# Reshaping a nanobody against the edge of a cupin strand

A phenylalanine sat in the middle of the site, surrounded by aliphatic side chains, a glutamate and backbone groups free to form hydrogen bonds. It belonged to the target, a bacterial Cupin 2 conserved barrel domain-containing protein, and the binder was a 124-residue nanobody.

Target sequence: MKRFVLTAAALLMASTAWAQDIEREEIRRAAVPGSDTMEVVVFRLTVPVGATIPLHTHPGDEHTVVVTDARAEAPNGNIVEFAVGTPLYFPEGQVHGGLTNVGAAPMVAITTFVVRKGEPLTVLAN

Starting nanobody: QVQLQESGGGLVQAGESLRLSCAASGGTSSRYAMGWFRQAPGKEREFVASILWNGSSFYAMDFVKGRFTISRDNSKNTLYLQMNSLKPEDTAVYYCAADSDENGNGLWGHFDYWGQGTQVTVSS

This is the structural model for those sequences.
């Protein structure tokens, strides 16, 4: 009887489903000096053409730099054209995302999180 | 302290083009997001497009069909809106706006500075 195996598989499936078209490569994870509760995590995010970043939150601040030119569609149909080097900031708990890559190439960003340890990094909002 | 002055409005026939300009002065930083809004008589002011200093831009859905292009010349501290294939529905007062970089993402930010507007009238 493997109830713990089913729980672990469910967590992996949820994480894998969000990442199946969208890659999140962990680059660095480090403690915040002077804090027992916070950590810094850095990912390279790759969003393939046609993939959608879902609406979501984090248990801390996100500081992101878009490192490719990119074209994305927001939920209301508005269009954003990112130039290389565009900074984005999302404070703790702020719902963000809902962007679909409608460009001609993958969108790549470096995403840095300052978040509480032990909490899920990404919590879907819808 | 940022002051914005629009120009380039006028009366045109449907299908024609206009380029709006917005001269910015009085600021000490070029890192403001800038944008265009418009207001037709009896309607609320609506977002048209915005742009960062690095060229990243954001367009409202109704304007993404390639008729309108936002751009800026940082060396002249001037914002532009190229409007092609104009329709009578585009008749409005067009406002230039700017946002402070200290307050958020810029492109989606709260615009703190506003020009006085320039009238665009498109006749059929």
């Amino acid at each position: 009887m493997k109830r713990f195996v089913l729980t672990a598989a469910a967590l992996l499936m949820a994480s894998t489903a969000w990442a199946q078209d969208i890659e999140r490569e962990e680059i660095r994870r480090a403690a915040v000096p002077g804090s027992d509760t916070m950590e810094v995590v850095v990912f390279r995010l790759t969003v393939p053409v046609g993939a959608t970043i879902p609406l979501h939150t984090h248990p801390g601040d996100e500081h992101t730099v878009v490192v490719t030119d990119a074209r994305a569609e927001a939920p209301n149909g508005n269009i954003v054209e990112f130039a290389v080097g565009t900074p984005l900031y999302f404070p703790e708990g702020q719902v963000h995302g809902g962007l679909t890559n409608v460009g001609a190439a993958p969108m790549v960003a470096i995403t840095t999180f300052v978040v509480r340890k032990g909490e899920p990094l990404t919590v879907l909002a819808n | 302290q940022v002051q914005l002055q629009e120009s380039g409005g006028g009366l045109v026939q449907a299908g024609e083009s206009l380029r709006l300009s917005c001269a910015a002065s009085g600021g000490t930083s070029s890192r403001y997001a800038m944008g265009w809004f418009r207001q037709a008589p009896g309607k609320e002011r609506e977002f048209v497009a915005s742009i960062l200093w690095n060229g990243s831009s954001f367009y409202a859905m109704d304007f993404v069909k390639g008729r309108f292009t936002i751009s800026r010349d940082n060396s002249k501290n001037t914002l532009y809106l190229q409007m092609n294939s104009l329709k009578p529905e585009d008749t409005a007062v067009y406002y230039c706006a700017a946002d402070s970089d200290e307050n958020g993402n810029g492109l989606w930010g709260h615009f703190d500075y506003w020009g006085q507007g320039t009238q665009v009238t498109v006749s059929s």

Every structure and binding verdict here came from computation, and none from experiment. Residues are numbered sequentially along each chain, without an antibody numbering scheme.

In the starting model, the nanobody's CDR2 ran alongside the target strand, pairing backbones at I79 and E81, while its CDR3 covered target V80, F82, L88 and Y89. Each round mutated the best design so far, called the incumbent, and was judged against it.

## Round 1: L107->Y

Binder L107, in CDR3, only grazed target V80. With tyrosine in its place, the nanobody was predicted to bind far worse, and the starting design stayed. The variant could not be placed reliably on the target. A position that makes little contact may still lack room for a rigid ring.

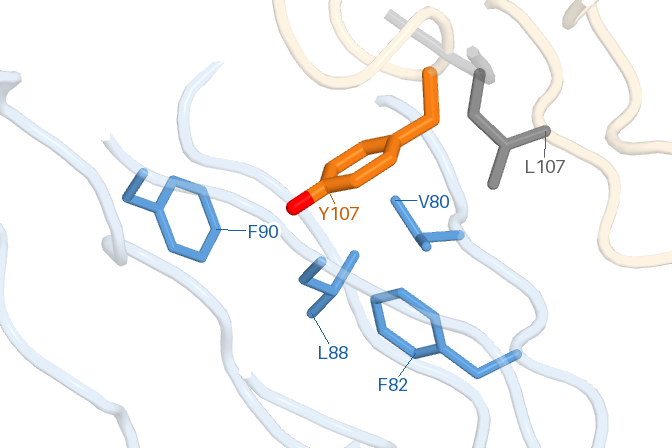
Binder L107->Y with target V80, F82, L88 and F90; in the close-ups, the old side chain is gray, the new one orange and target residues blue. Here and below, any dashes link polar atoms that lie close in one sampled model; a bond that most other predictions lack is treated as absent in the text.

## Round 2: W108->Y

The neighboring CDR3 residue, W108, lay against target V80, F82 and L88. Changing it to tyrosine sharply reduced predicted binding, so the mutation was dropped. No trustworthy pose emerged. Tyrosine is smaller and more polar than tryptophan, and probably covered this hydrophobic patch less well.

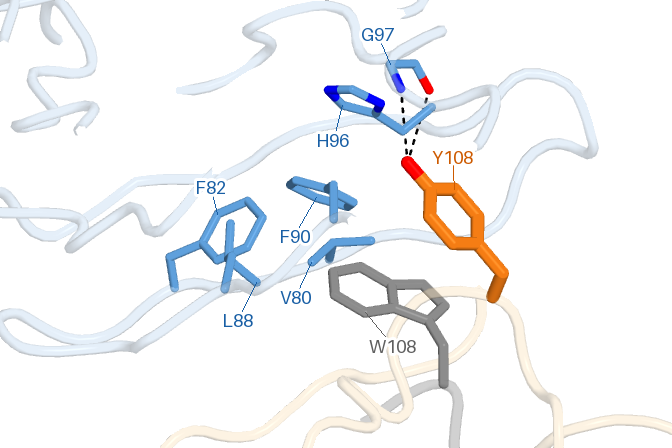
Binder W108->Y with target V80, F82, L88, F90, H96 and G97.

## Round 3: S56->T

In CDR2, S56 touched target F82 and hydrogen-bonded to T86 and the backbone of A83. Threonine left predicted binding essentially unchanged, and the incumbent kept its serine. T56 preserved those interactions and added nonpolar contact with target T86. The shared hydroxyl likely did the useful work, with the extra methyl merely tolerated.

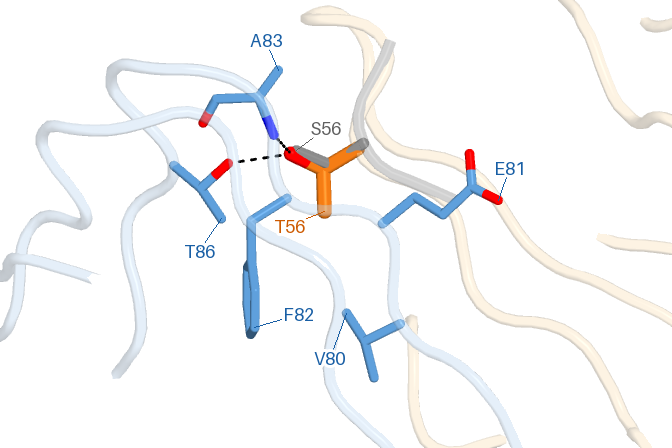
Binder S56->T with target V80, E81, F82, A83 and T86.

## Round 4: S57->R and Y59->F

These CDR2 residues formed the strand pairing, S57 with the backbone of target E81 and Y59 with that of I79. The double mutant ranked better and became the incumbent.

Both backbone links survived. R57 added a salt bridge to target E81, and F59 settled against I79 and E81. The pose also shifted: binder S56 left target F82, and framework residue M61 exchanged its contacts with target G77 and N78 for one with I79. Charge pairing and a more hydrophobic ring could each have helped, but this round could not separate them.

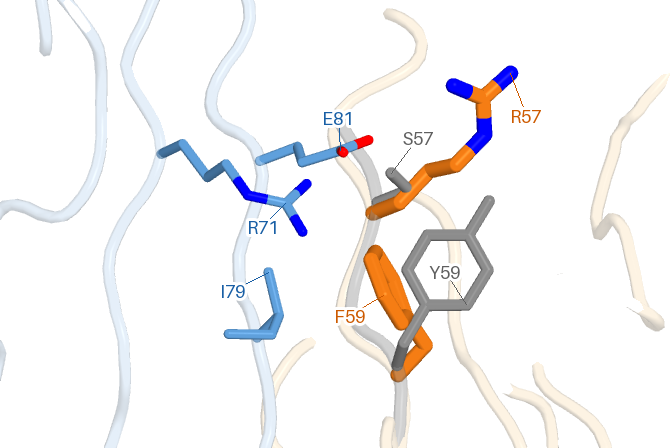
Binder S57->R and Y59->F with target R71, I79 and E81.

## Round 5: R57->M and F59->W

Binder R57 now held the salt bridge to target E81, and F59 rested on I79 and E81. With methionine and tryptophan at these positions, the modelled interface deteriorated severely, and the pair was rejected. The backbone bonds remained and W59 touched the same residues, but neutral M57 could not form the salt bridge. The lost charge, the larger ring or both may have been responsible.

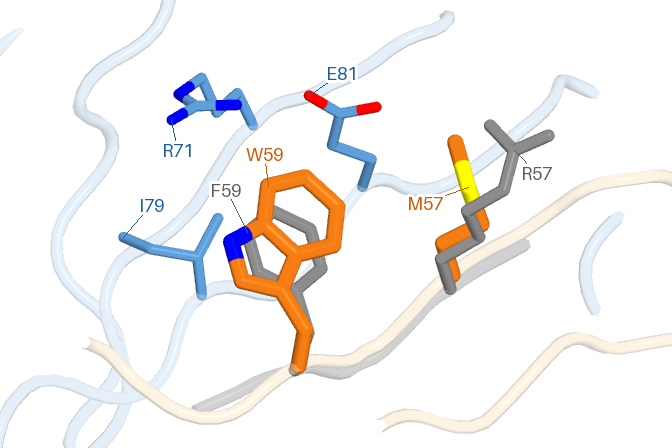
Binder R57->M and F59->W with target R71, I79 and E81.

## Round 6: L52->P and L107->I

Both leucines were peripheral, with L52 in CDR2 brushing target T86 and L107 in CDR3 brushing V80 and F82. Together the mutations ranked far worse, and neither was kept. The model found no dependable binding position. Proline restricts the backbone and isoleucine branches close to it, so either might have distorted a binding loop.

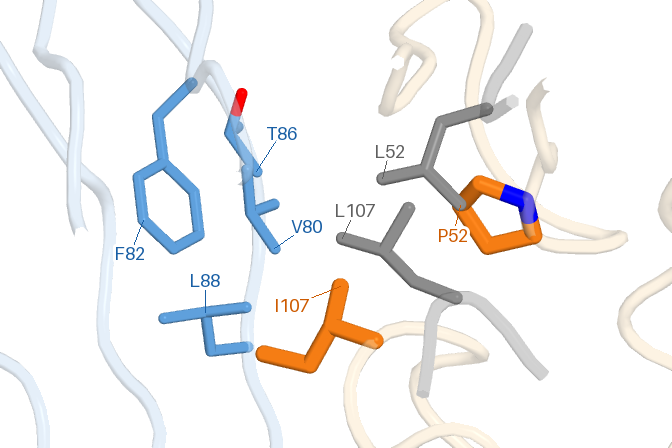
Binder L52->P and L107->I with target V80, F82, T86 and L88.

## Round 7: S56->G

Binder S56 was hydrogen-bonded to target T86 and the A83 backbone. Removing its side chain was predicted to diminish binding greatly, so serine stayed. G56 made no lasting contact with the target, and binder M61 came away from target I79. Since threonine had been tolerated, the missing hydroxyl was a likely cause, perhaps compounded by glycine's flexibility.

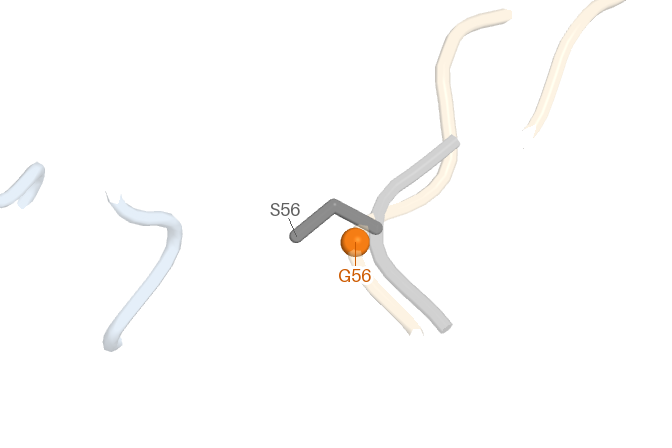
Binder S56->G, with the old binder laid onto the new pose and no target residue near enough to draw.

## Round 8: N103->K

N103, in CDR3, skimmed target P87, L88 and Y89. The lysine variant ranked about level with the incumbent and was not adopted. K103 made only glancing contact with target P87 and L88. Its charge apparently found no partner at this edge of the interface.

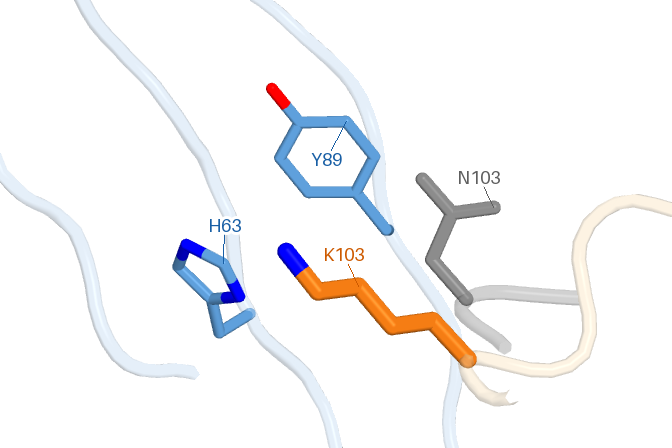
Binder N103->K with target H63 and Y89.

## Round 9: R57->T

This mutation altered only R57, which engaged target E81 through both backbone and side chain. The variant was predicted to bind much worse, and arginine was retained.

T57 lost both links and merely brushed target T86. Binder S56 lost its bond to target A83, F59 left I79, and W108 left V80. New salt bridges, from binder D62 to target R71 and from binder K65 to target E81, did not compensate. The original serine had paired with the strand without any charge, so the disrupted pairing probably mattered beyond the loss of arginine's salt bridge.

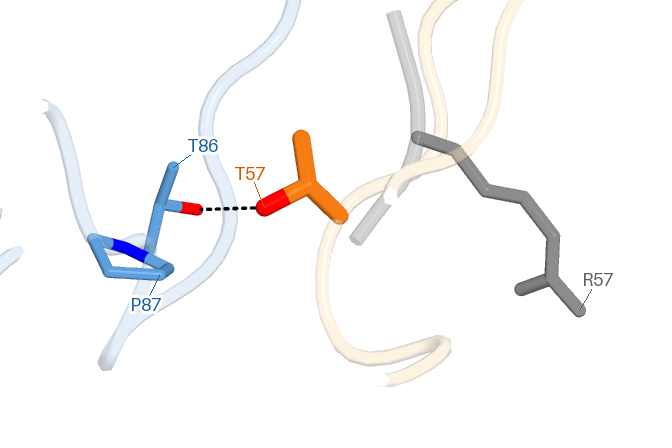
Binder R57->T with target T86 and P87, the old binder laid onto the new pose.

## Round 10: W108->S

In the incumbent, W108 covered target V80 and F82. Predicted binding fell steeply with serine, and the mutation was discarded. S108 had no persistent target contact, although binder L107 now leaned on V80. As in round 2, the patch seemed to need a broad hydrophobic side chain.

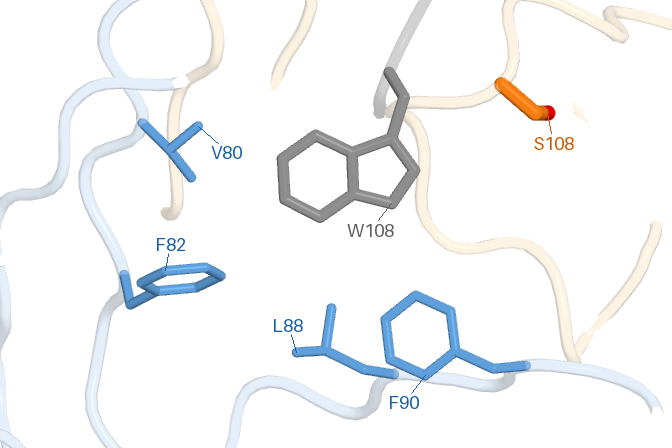
Binder W108->S with target V80, F82, L88 and F90.

## Round 11: S56->N and F58->D

Binder S56 supplied hydrogen bonds to target A83 and T86, while F58, also in CDR2, lay across N78, I79 and V80. This pair ranked far below the incumbent and was set aside. No reliable complex was obtained. Aspartate would bring a charge to a largely nonpolar surface, and asparagine might not reproduce serine's bonding geometry, but their effects were not isolated.

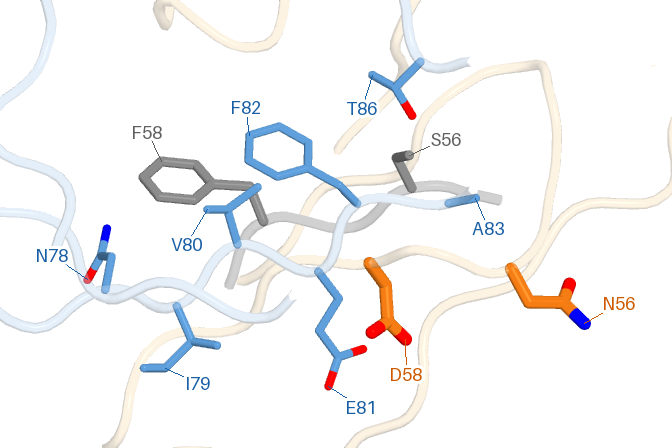
Binder S56->N and F58->D with target N78 through A83 and T86, the variant laid onto the earlier design's pose.

## Round 12: E102->D and W108->Y

Within CDR3, E102 lightly touched target P87, and W108 sat on V80 and F82. The combination was predicted to bind worse, leaving the incumbent in place. D102 had no stable contact. Y108 instead met target F90 and H96 and hydrogen-bonded to the backbone of G97. These new partners apparently did not replace the original patch, though the shortened acid may also have contributed.

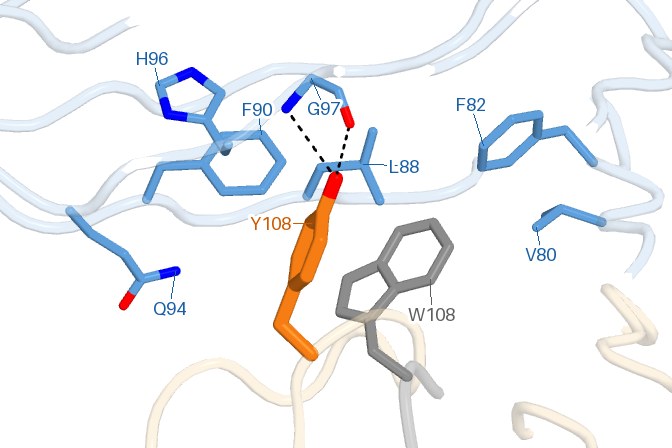
Binder W108->Y with target V80, F82, L88, F90, Q94, H96 and G97.

## Round 13: S56->P and F58->L

These mutations again replaced the serine bonded to target A83 and T86 and the ring spanning N78 to V80. Predicted binding was greatly reduced, and neither was carried forward. The variant's placement was uncertain. Proline lacks a hydroxyl and constrains the loop, while leucine offers less flat surface than phenylalanine, so either could explain the drop.

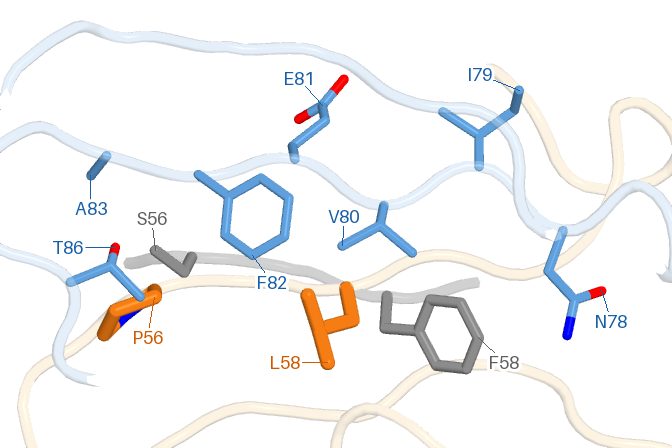
Binder S56->P and F58->L with target N78 through A83 and T86, the variant laid onto the earlier design's pose.

## Round 14: S100->T

S100, in CDR3, had no consistent contact with the target. Threonine was predicted to boost binding, and this variant became the incumbent. T100 also stayed clear of the target, but binder G104 gained a backbone-to-backbone hydrogen bond with target P87, while W108 lost contact with V80. The effect was presumably indirect, with the branched side chain favoring a loop shape that allowed the new bond.

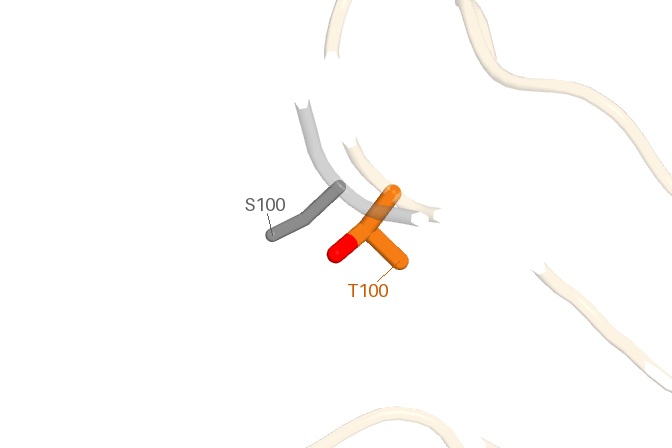
Binder S100->T, with no target residue near enough to draw.

## Round 15: L52->I and N54->Q

In CDR2, L52 grazed target T86 and N54 hydrogen-bonded to it. The modelled interface deteriorated badly with this pair, which was not kept.

I52 still grazed T86, but Q54 gave up the hydrogen bond and rested against target P87. Binder W53 and G104 both lost their hold on P87, and F59 left I79, although S56 gained a bond to the target's E81 backbone. The longer amide may have displaced its neighbors, but a role for isoleucine could not be excluded.

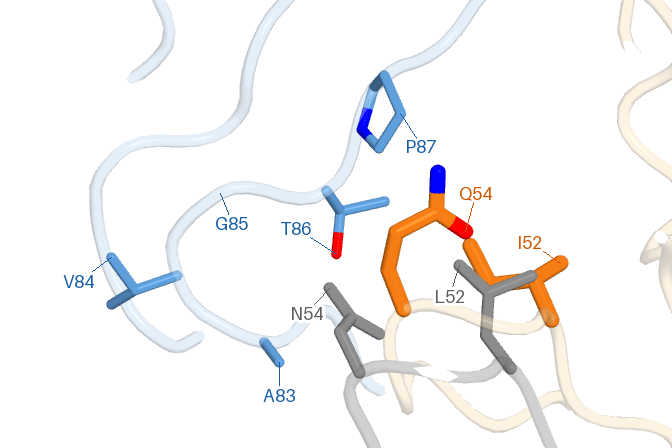
Binder L52->I and N54->Q with target A83, V84, G85, T86 and P87.

## Round 16: S56->H

In this incumbent, S56 again touched target F82 while bonding to A83 and T86. Histidine ranked far worse, so serine remained. The variant yielded no credible pose. Histidine can form hydrogen bonds, but its ring was probably too bulky for a spot that had accepted serine and threonine.

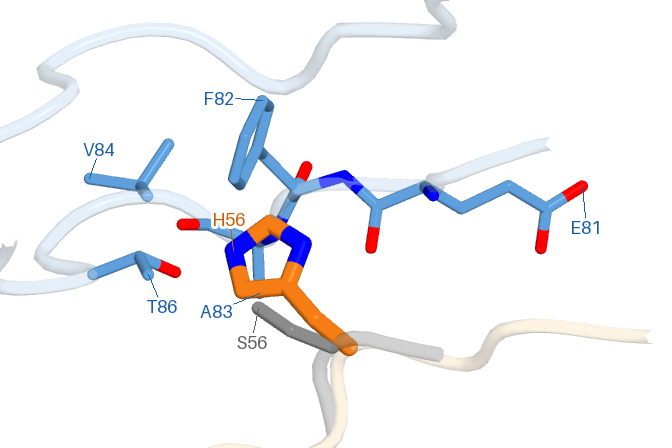
Binder S56->H with target E81, F82, A83, V84 and T86, the variant laid onto the earlier design's pose.

## The final design and what the target favors

The best design came from round 14 and carried S57->R, Y59->F and S100->T. It was predicted to bind far better than the starting nanobody, with a confidently modelled interface.

Final nanobody: QVQLQESGGGLVQAGESLRLSCAASGGTSSRYAMGWFRQAPGKEREFVASILWNGSRFFAMDFVKGRFTISRDNSKNTLYLQMNSLKPEDTAVYYCAADTDENGNGLWGHFDYWGQGTQVTVSS

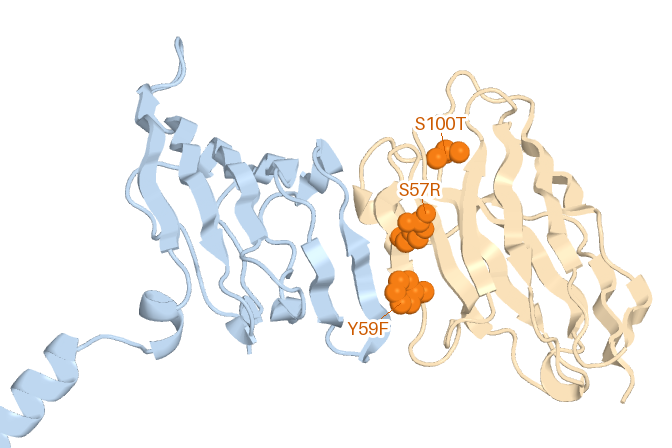
The final complex, with the target pale blue, the binder pale orange and side chains that differ from the start as orange spheres.

The predictions favored a CDR2 paired with the target strand, through the backbones of binder 57 and 59 to target E81 and I79. Arginine and phenylalanine were the best combination tried there, although the arginine's salt bridge was absent from the final model. Position 56 needed a small hydroxyl side chain to reach target A83 and T86. Binder F58 on target N78 to V80, N54 on T86 and W53 on P87 completed this side, though none was tested alone.

In CDR3, the predictions favored tryptophan at 108, finally resting on target F82 and L88, and threonine at 100, which seemed to support the bond from binder G104 to target P87. Binder N103 and N105 contacted target Y89, and the former had tolerated lysine in an earlier design.

The changes to avoid, by these predictions, were glycine or a bulky ring at 56, threonine at 57, tyrosine at 107 and smaller side chains at 108. New contacts did not make up for losing the strand pairing or the tryptophan's hydrophobic cover.